An exposed β-strand poses a double chemical problem for a binder: its backbone needs hydrogen-bond partners in place of water, while its side chains mix aromatic rings with charges. Such a strand, flanked by loops, forms the site considered here on a cyclic nucleotide-binding protein from an unclassified Chryseobacterium. All structures are modeled, and every effect on binding is a prediction drawn from them, not a measurement.

Target sequence: MITDENVLLQLGAFYEHYPAKEIIFQNGDIPHFFIQICSGTVELNNYHDDGREFTLNILSEGDSIGESLLFGDKNYPMNAVAKTDCTVIKLAKSSFLELVNSNREISSQLLEHLSDRLYYKYTMLFNRYSE

Starting minibinder, 87 residues: SETRRIITLKLLGKEIDIPIFYNRDNEKEREAARKAASELAELYLVLKAEGKSADEIFEALKEKVEKLKEEFKKKGLDIDIEIELKK

Predicted starting complex, target first:
């Protein structure tokens, strides 16, 4: 999902630059920010109980990271790790929720985006089960 | 190896960069840098919500950076923070 950076900046968003291999957030962290990738590549991953890593998704410029977790009292169920040097734009959770609640076009775009992500997860689940 | 995280804030058409220099292979320094970045961002957001001027926000951030540097020194952490106003 892509939200105009100028709109985010007007609401108090800021940039953060992550060198490659740096952790953006970890499994169990409380989501405090809407996060959108401005440049670079981010891996969403997790670990099995035995310590084996598995990749959930690879995200790049224009993608938002973990925004679905902002709509509930859930902590992040995965890690987000910079695979390259990354720049993200971050907006406080409360400001993002106000933006979504006050702007019909943004909320409609978000709903469509979340619907597409859910469809992707179903196809990923099916492929995994079929092996 | 020395790594830097940078927080970039926009205030009245100007940029404030806050690079944090740390050793990412040192878990304590990595976590301290993450916490410092979060505290600086939180201070910025609070002051902006309070309607503080750009100058007031910049000065508050400078003061916070100095306090964080003192905390790192007391904890024996080799972390540095700079704060720059870009034109």
């Amino acid at each position: 999902m892509i939200t105009d950076e100028n709109v985010l900046l007007q609401l108090g968003a800021f940039y953060e630059h992550y060198p490659a291999k740096e952790i953006i957030f970890q499994n169990g962290d409380i989501p405090h920010f809407f996060i959108q990738i401005c440049s670079g590549t981010v891996e969403l991953n997790n670990y099995h109980d035995d310590g084996r890593e598995f990749t959930l998704n690879i995200l790049s410029e224009g993608d938002s990271i973990g925004e679905s977790l902002l709509f509930g009292d859930k902590n992040y169920p995965m890690n987000a790790v910079a695979k390259t040097d990354c720049t993200v734009i971050k907006l406080a959770k409360s400001s993002f929720l106000e933006l979504v609640n006050s702007n019909r076009e943004i909320s409609s775009q978000l709903l469509e985006h979340l619907s597409d992500r859910l469809y992707y997860k179903y196809t990923m689940l099916f492929n995994r089960y079929s092996e | 190896s020395e790594t830097r995280r940078i927080i970039t804030l926009k205030l009245l058409g100007k940029e404030i960069d806050i690079p944090i220099f740390y050793n990412r292979d040192n878990e304590k320094e990595r976590e301290a840098a993450r916490k410092a970045a979060s505290e600086l961002a939180e201070l910025y957001l609070v002051l902006k919500a309070e309607g503080k001027s750009a100058d007031e926000i910049f000065e508050a951030l400078k003061e916070k950076v100095e306090k964080l540097k003192e905390e790192f020194k007391k904890k024996g952490l080799d972390i540095d923070i700079e704060i720059e106003l870009k034109k």

The binder's first strand pairs with the target's Tyr15 and His17, and its first helix runs past the target's Gln26, Phe14 and Gly12. Each mutant is compared with the template, the best design so far, which is initially the starting sequence. Substitutions always refer to the binder.

The predicted binding call for R5H+I6T+Y44T is a large loss. In the template's first strand, Arg5 forms salt bridges with the target's Glu16 and Glu22 and rests on its Tyr18, while Ile6 pairs with its His17. Helical Tyr44 only grazes the target. The mutant has no reliable pose, perhaps because histidine is too short and too seldom charged to replace arginine.

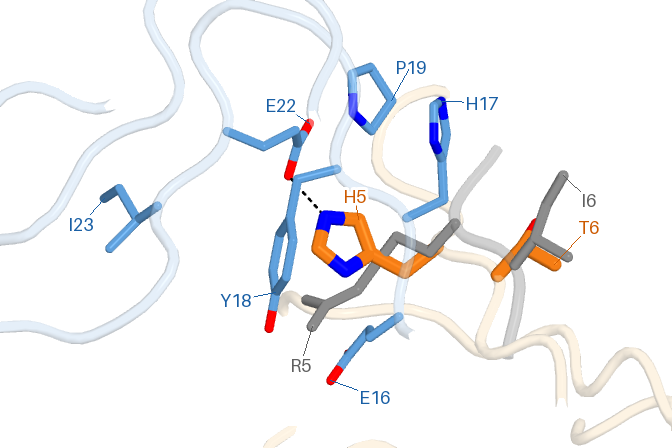
R5H and I6T near target Glu16, His17, Tyr18 and Glu22, with old side chains gray, new ones orange and target residues blue. The close-ups each come from a single predicted structure, whose polar contacts are dashed; the discussion ignores those that don't recur across predictions.

When I6S+A41F is introduced, predicted binding declines sharply, and the binder cannot be placed with confidence. Serine can still offer backbone hydrogen bonds but has little side chain to lay against the target's His17. Binder Ala41 already meets the target's Phe14 from the helix, so a phenyl ring may not fit there.

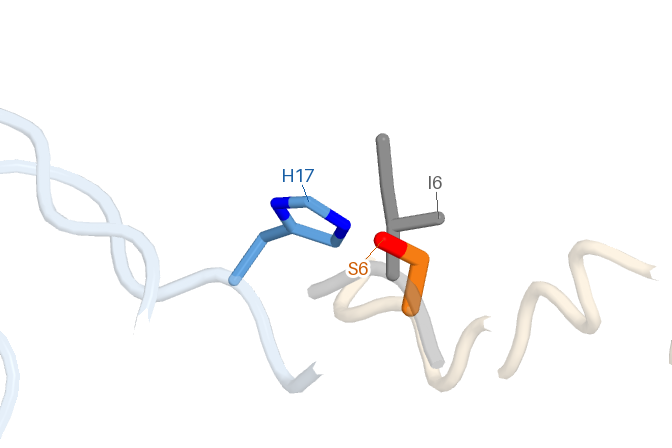
I6S beside target His17.

Predicted affinity for R4K+R5V+I6V falls below the template's, with no dependable pose. Within the binder's first strand, Arg4 is peripheral and I6V is conservative. The likeliest cost is at position 5, where valine cannot form salt bridges with the target's glutamates.

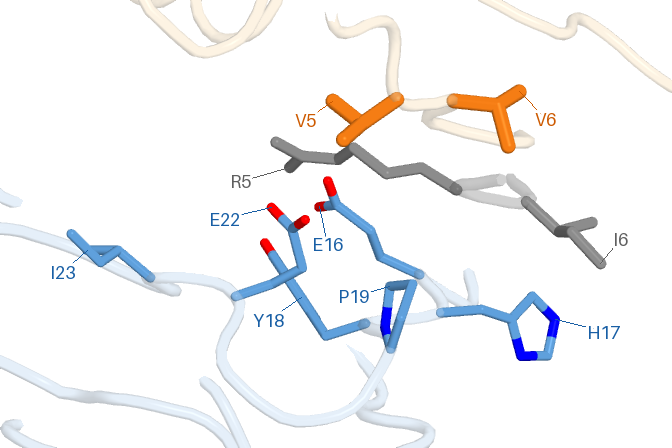
R5V and I6V near target Glu16, His17, Tyr18 and Glu22.

For R4M+R34V, the computed call is a loss, again without a settled pose. Binder Arg4 merely brushes the target's His17 and Pro19, whereas helical Arg34 hydrogen-bonds to its Gln26. Valine cannot make that bond and is also a poorer helix former; either could contribute.

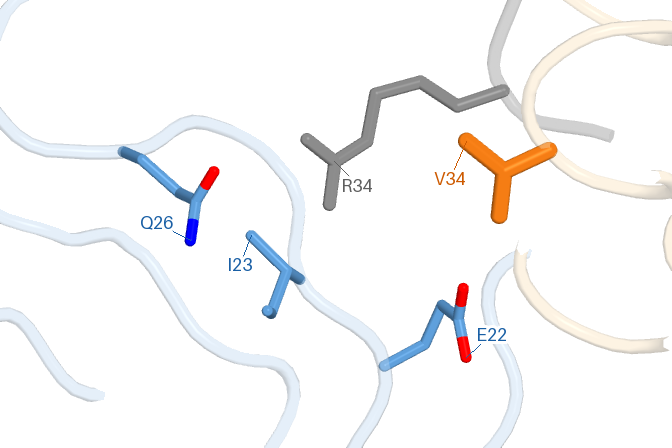
R34V near target Glu22, Ile23 and Gln26.

With E31D+L45E in the binder's first helix, predicted binding improves. Leu45 had only skimmed the target, but Glu45 lies against its Phe14 and Ala92, and binder Tyr44 now also meets Phe14. Asp31 makes no lasting contact, where Glu31 made little. Glutamate may suit this edge by packing its methylenes while leaving its charge in water. This mutant becomes the template.

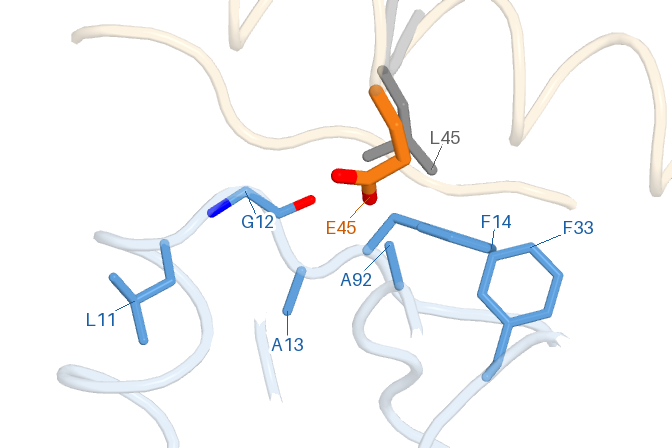
L45E near target Phe14, Phe33 and Ala92.

Modeled affinity for R5V+Y44R drops far below the new template's, and no convincing pose emerges. The substitutions remove binder Arg5, which pairs with the target's Glu16 and covers its Tyr18, and the Tyr44 ring that lies on target Phe14. Weakening two separate anchors plausibly explains the drop.

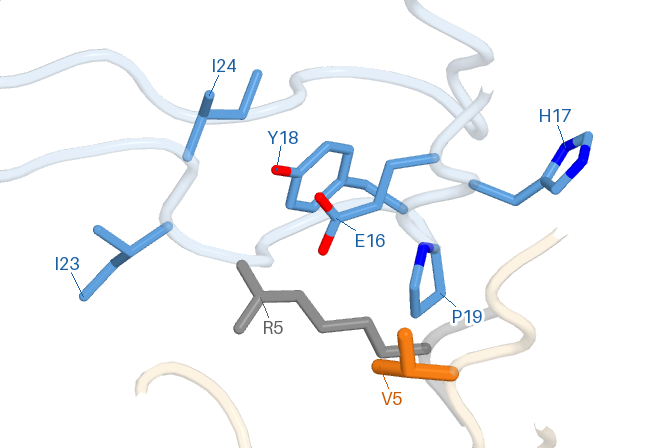
R5V, overlaid on the template's pose, near target Glu16 and Tyr18.

The predicted call for R5E+R24E+R34D is a large loss. Binder Arg5 had paired with target Glu16, loop residue Arg24 had bonded to the backbone of target Ala20, and Arg34 had lightly touched target Ile23 and Gln26. Three carboxylates now confront an already acidic surface, and repulsion may be why no clear pose is found.

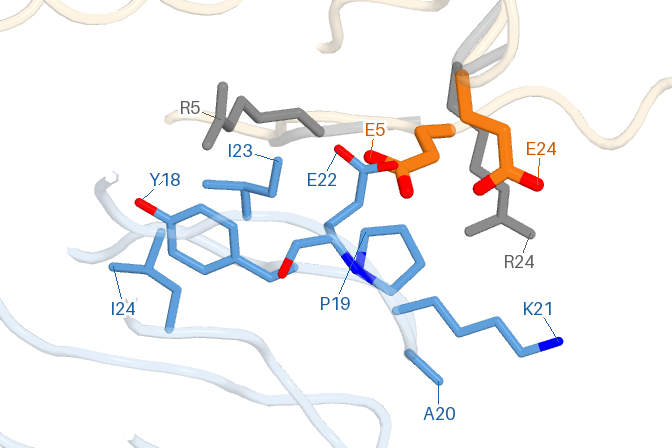
R5E and R24E, overlaid on the template's pose, near target Tyr18, Ala20 and Glu22.

When R5E+E42D is introduced, expected binding declines steeply and the pose is uncertain. Helical Glu42 scarcely reaches the target's His32 and Phe33, and aspartate preserves its charge. Suspicion therefore falls on binder position 5, where a salt-bridge partner for target Glu16 becomes a like charge.

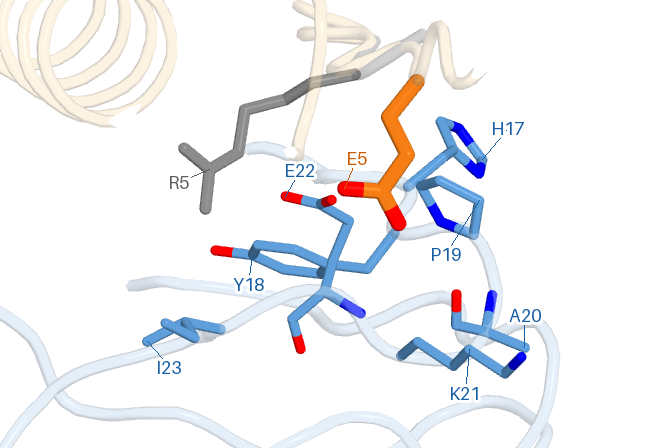
R5E, overlaid on the template's pose, near target Tyr18 and Glu22.

Predicted affinity for I6T+S38L+K48F rises far above the template's. Binder Thr6 keeps isoleucine's backbone pairing and packing with target His17. On the helix, Leu38 covers the target's His32 and Phe33, where serine had no steady contact, and Phe48 extends lysine's contact with target Gly12 to Leu11. Binder Tyr44 also settles onto Gly12 and bonds to its backbone. Added nonpolar burial is the probable cause, though the substitutions cannot be credited separately. All three pass into the template.

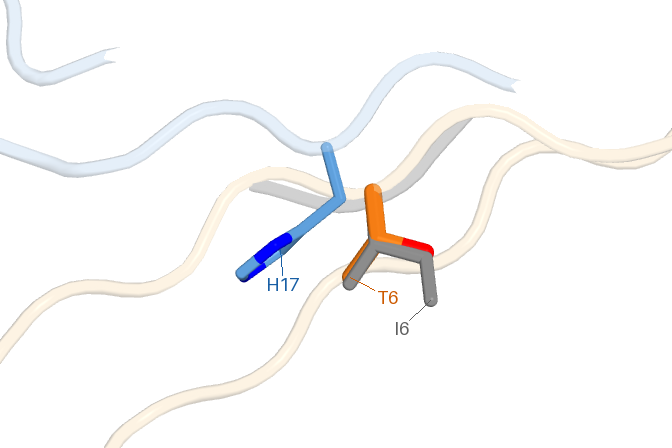
I6T beside target His17.

The computed call for T8I+A33I+A41G is a loss. Binder Ile8 retains backbone pairing with target Tyr15 but lacks threonine's hydrogen bond to His17, and binder position 33 stays out of contact. Gly41 nearly loses the target's Phe14 and Phe33, which alanine's methyl had met, and Tyr44 loses its bond to target Gly12. Glycine may both leave a gap and loosen the helix.

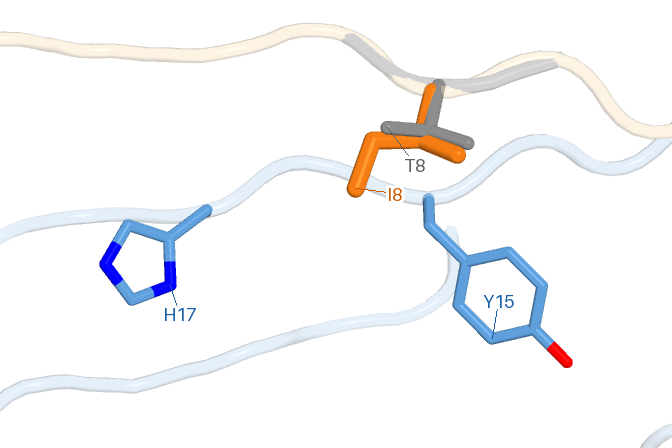
T8I near target Tyr15 and His17.

With L9A+N23R, predicted binding holds roughly steady, and the template is kept. Binder Ala9 hardly reaches the target Phe14 that leucine contacted, and position 23, on the second strand, has no steady partner either way. Binder Tyr44 lets go of target Gly12, but Glu45 moves onto Phe14 and Arg5 no longer sits near target Lys90, so the effects may cancel.

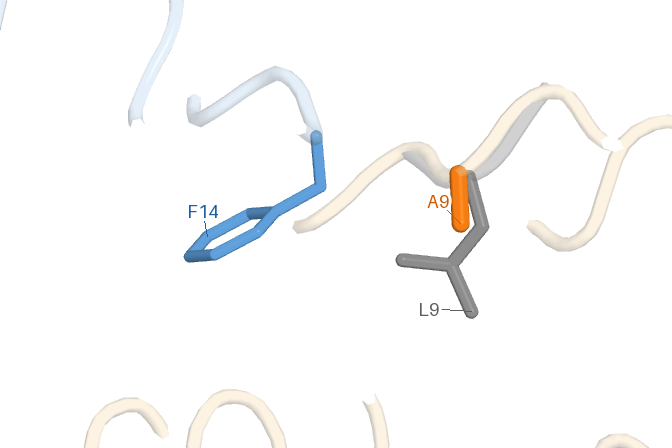
L9A beside target Phe14.

Modeled affinity for I7W+T8V falls below the template's. Binder Trp7 keeps isoleucine's contact with target Glu16 but loses Phe14. Val8 touches target His17 but gives up both threonine's hydrogen bond to it and the backbone pairing with Tyr15. Binder Arg24 also releases target Ala20. The bulky indole may prevent the strands from lying flush.

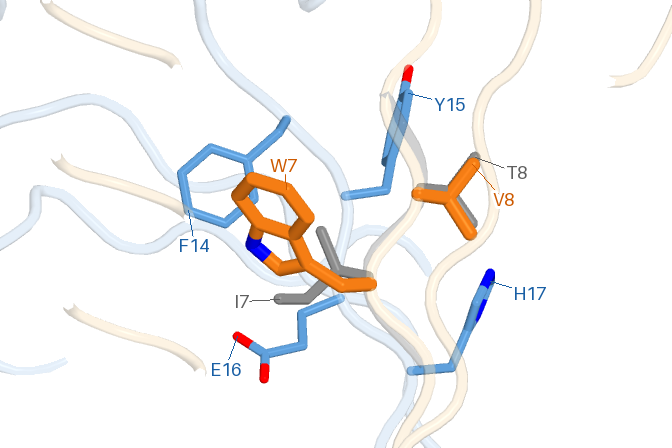
I7W and T8V along target Phe14, Tyr15, Glu16 and His17.

The predicted call for L9I+R24K+L38M is essentially no change, so the template stands. Binder Ile9 only grazes target Phe14, Lys24 drops arginine's bond to target Ala20, and Met38 keeps target His32 but loses Phe33, as does Ala41. These contacts may be modest, or their loss offset as binder Arg5 leaves the like charge of target Lys90.

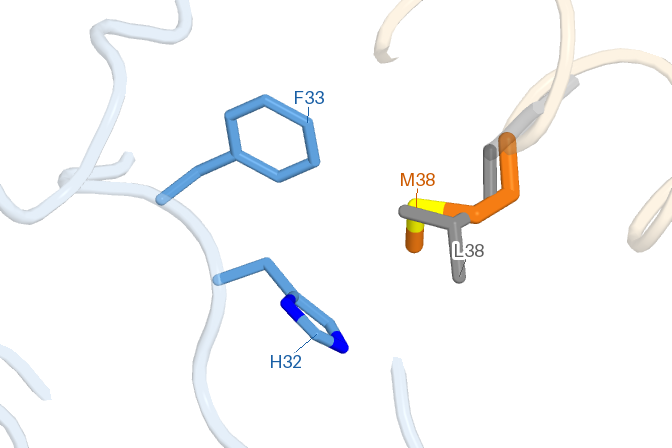
L38M beside target His32 and Phe33.

When T8I+R30H+K74G is introduced, predicted binding improves. Binder Ile8 keeps its backbone pairing with target Tyr15 and trades the His17 hydrogen bond for packing on the tyrosine. Helical Arg30 had simply rested on target Glu22, whereas His30 also hydrogen-bonds to it and reaches Ile23, although binder Arg24 loses target Ala20. Position 74, on the second helix, has no steady contact. Since T8I appears in both a gain and a loss, its companions probably matter. This mutant is the new template.

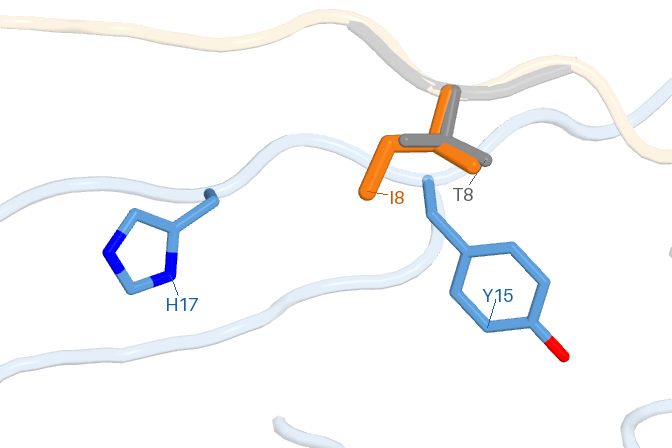
T8I beside target Tyr15 and His17.

Expected affinity for R34Y+L38E+F48L falls far below the template's. Binder Arg34 had hydrogen-bonded to target Gln26 and formed a salt bridge with Asp29, while tyrosine only skims that region. Glu38 abandons the target's His32 and Phe33, and Leu48 barely reaches target Gly12, where phenylalanine spanned Gln10 to Gly12. The helix thus appears to lose its grip at both ends and in the middle.

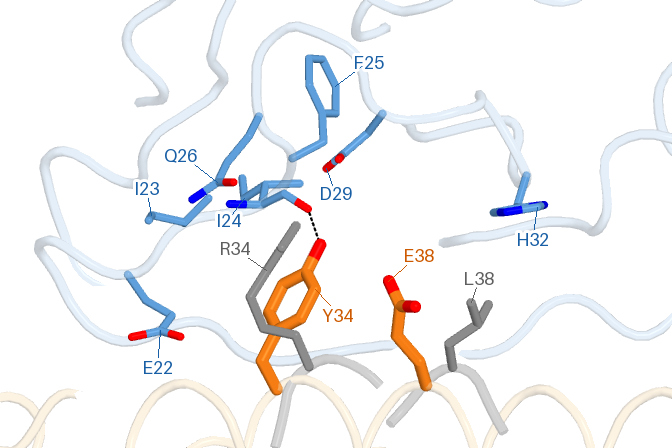
R34Y and L38E near target Gln26, Asp29 and His32.

For T3L+E29D, the computed call is no appreciable change, and the template stays. Early in the binder's first strand, Leu3 touches target Pro19 less than threonine did, while helical position 29 remains out of contact. Binder Arg24 gains a bond to the backbone of target Lys21, possibly compensating.

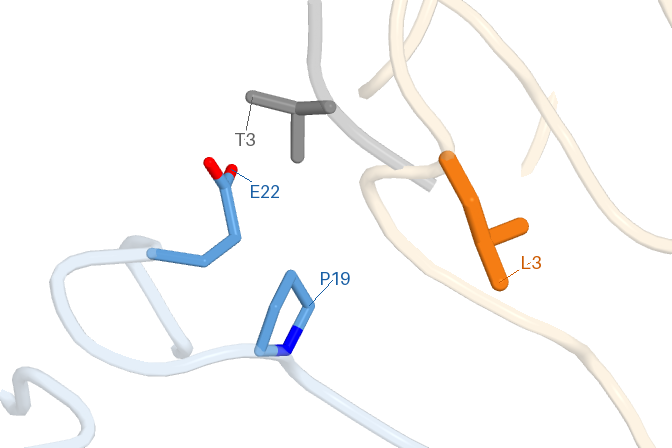
T3L near target Pro19 and Glu22.

With R4Q+I7A+L9H, predicted binding declines sharply and no trustworthy pose remains. Binder Arg4 is marginal, but Ile7 lies on the target's Phe14 and Glu16, and Leu9 also meets Phe14. Because alanine and isoleucine were tolerated at position 9, the likelier causes are the truncation at 7, the polar histidine at 9, or both.

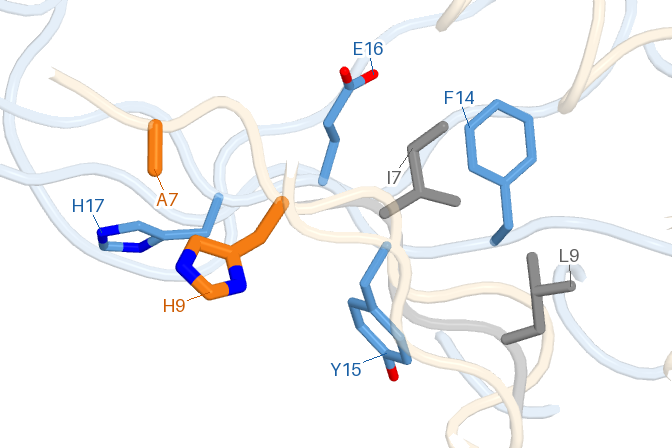
I7A and L9H, overlaid on the template's pose, near target Phe14 and Glu16.

Predicted affinity for Y22V+H30Y+F48T drops far below the template's, with the pose unresolved. Binder Tyr22, on the second strand, and His30 both hydrogen-bond to target Glu22. Valine cannot do so, and tyrosine may be too long at position 30. Thr48 also removes the ring that covered the target's Gln10, Leu11 and Gly12.

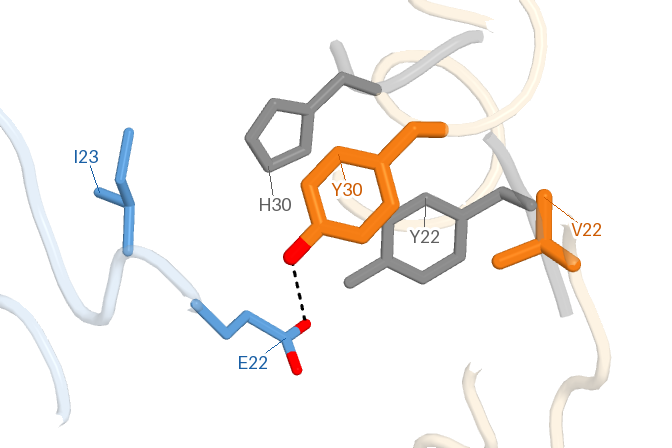
H30Y and Y22V near target Glu22 and Ile23.

The best design overall is the template produced by T8I+R30H+K74G, which also carries E31D+L45E and I6T+S38L+K48F. It is predicted to bind far better than the starting design, with a confidently modeled interface.

Final sequence: SETRRTIILKLLGKEIDIPIFYNRDNEKEHDAARKAALELAELYEVLFAEGKSADEIFEALKEKVEKLKEEFKGKGLDIDIEIELKK

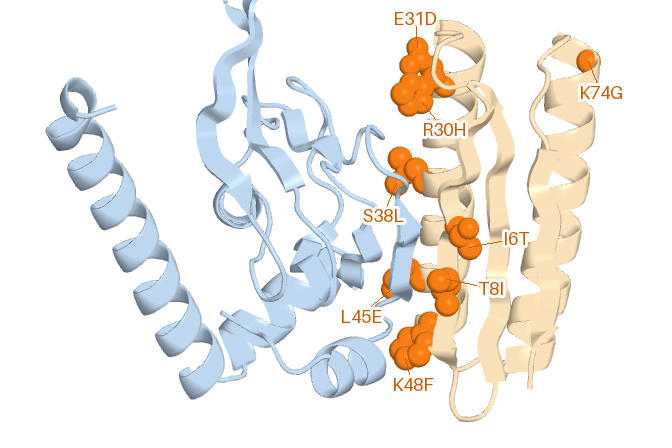
The final complex, with the target pale blue, the binder pale orange and side chains that differ from the start as orange spheres.

No substitution was tested alone, so what this target wants is inferred from combinations. The predictions favor a strand whose positions 6 and 8 pair with the target's His17 and Tyr15, with β-branched side chains there and isoleucine at 7 against target Phe14. They favor arginine at binder position 5 for target Glu16 and Tyr18, tyrosine at 22 and histidine at 30 for target Glu22, and arginine at 34 for target Gln26 and Asp29.

Further along the helix, they favor leucine or methionine at 38 over target His32, alanine at 41 against target Phe14 and Phe33, glutamate at 45 beside target Ala92, and aromatic rings at 44 and 48 around target Gly12. Binder positions 3, 9 and 24 tolerate some variation. The models argue against carboxylates facing the acidic patch, polar or truncated side chains over the nonpolar surface, and added bulk at 7 or 41, where the fit already appears close.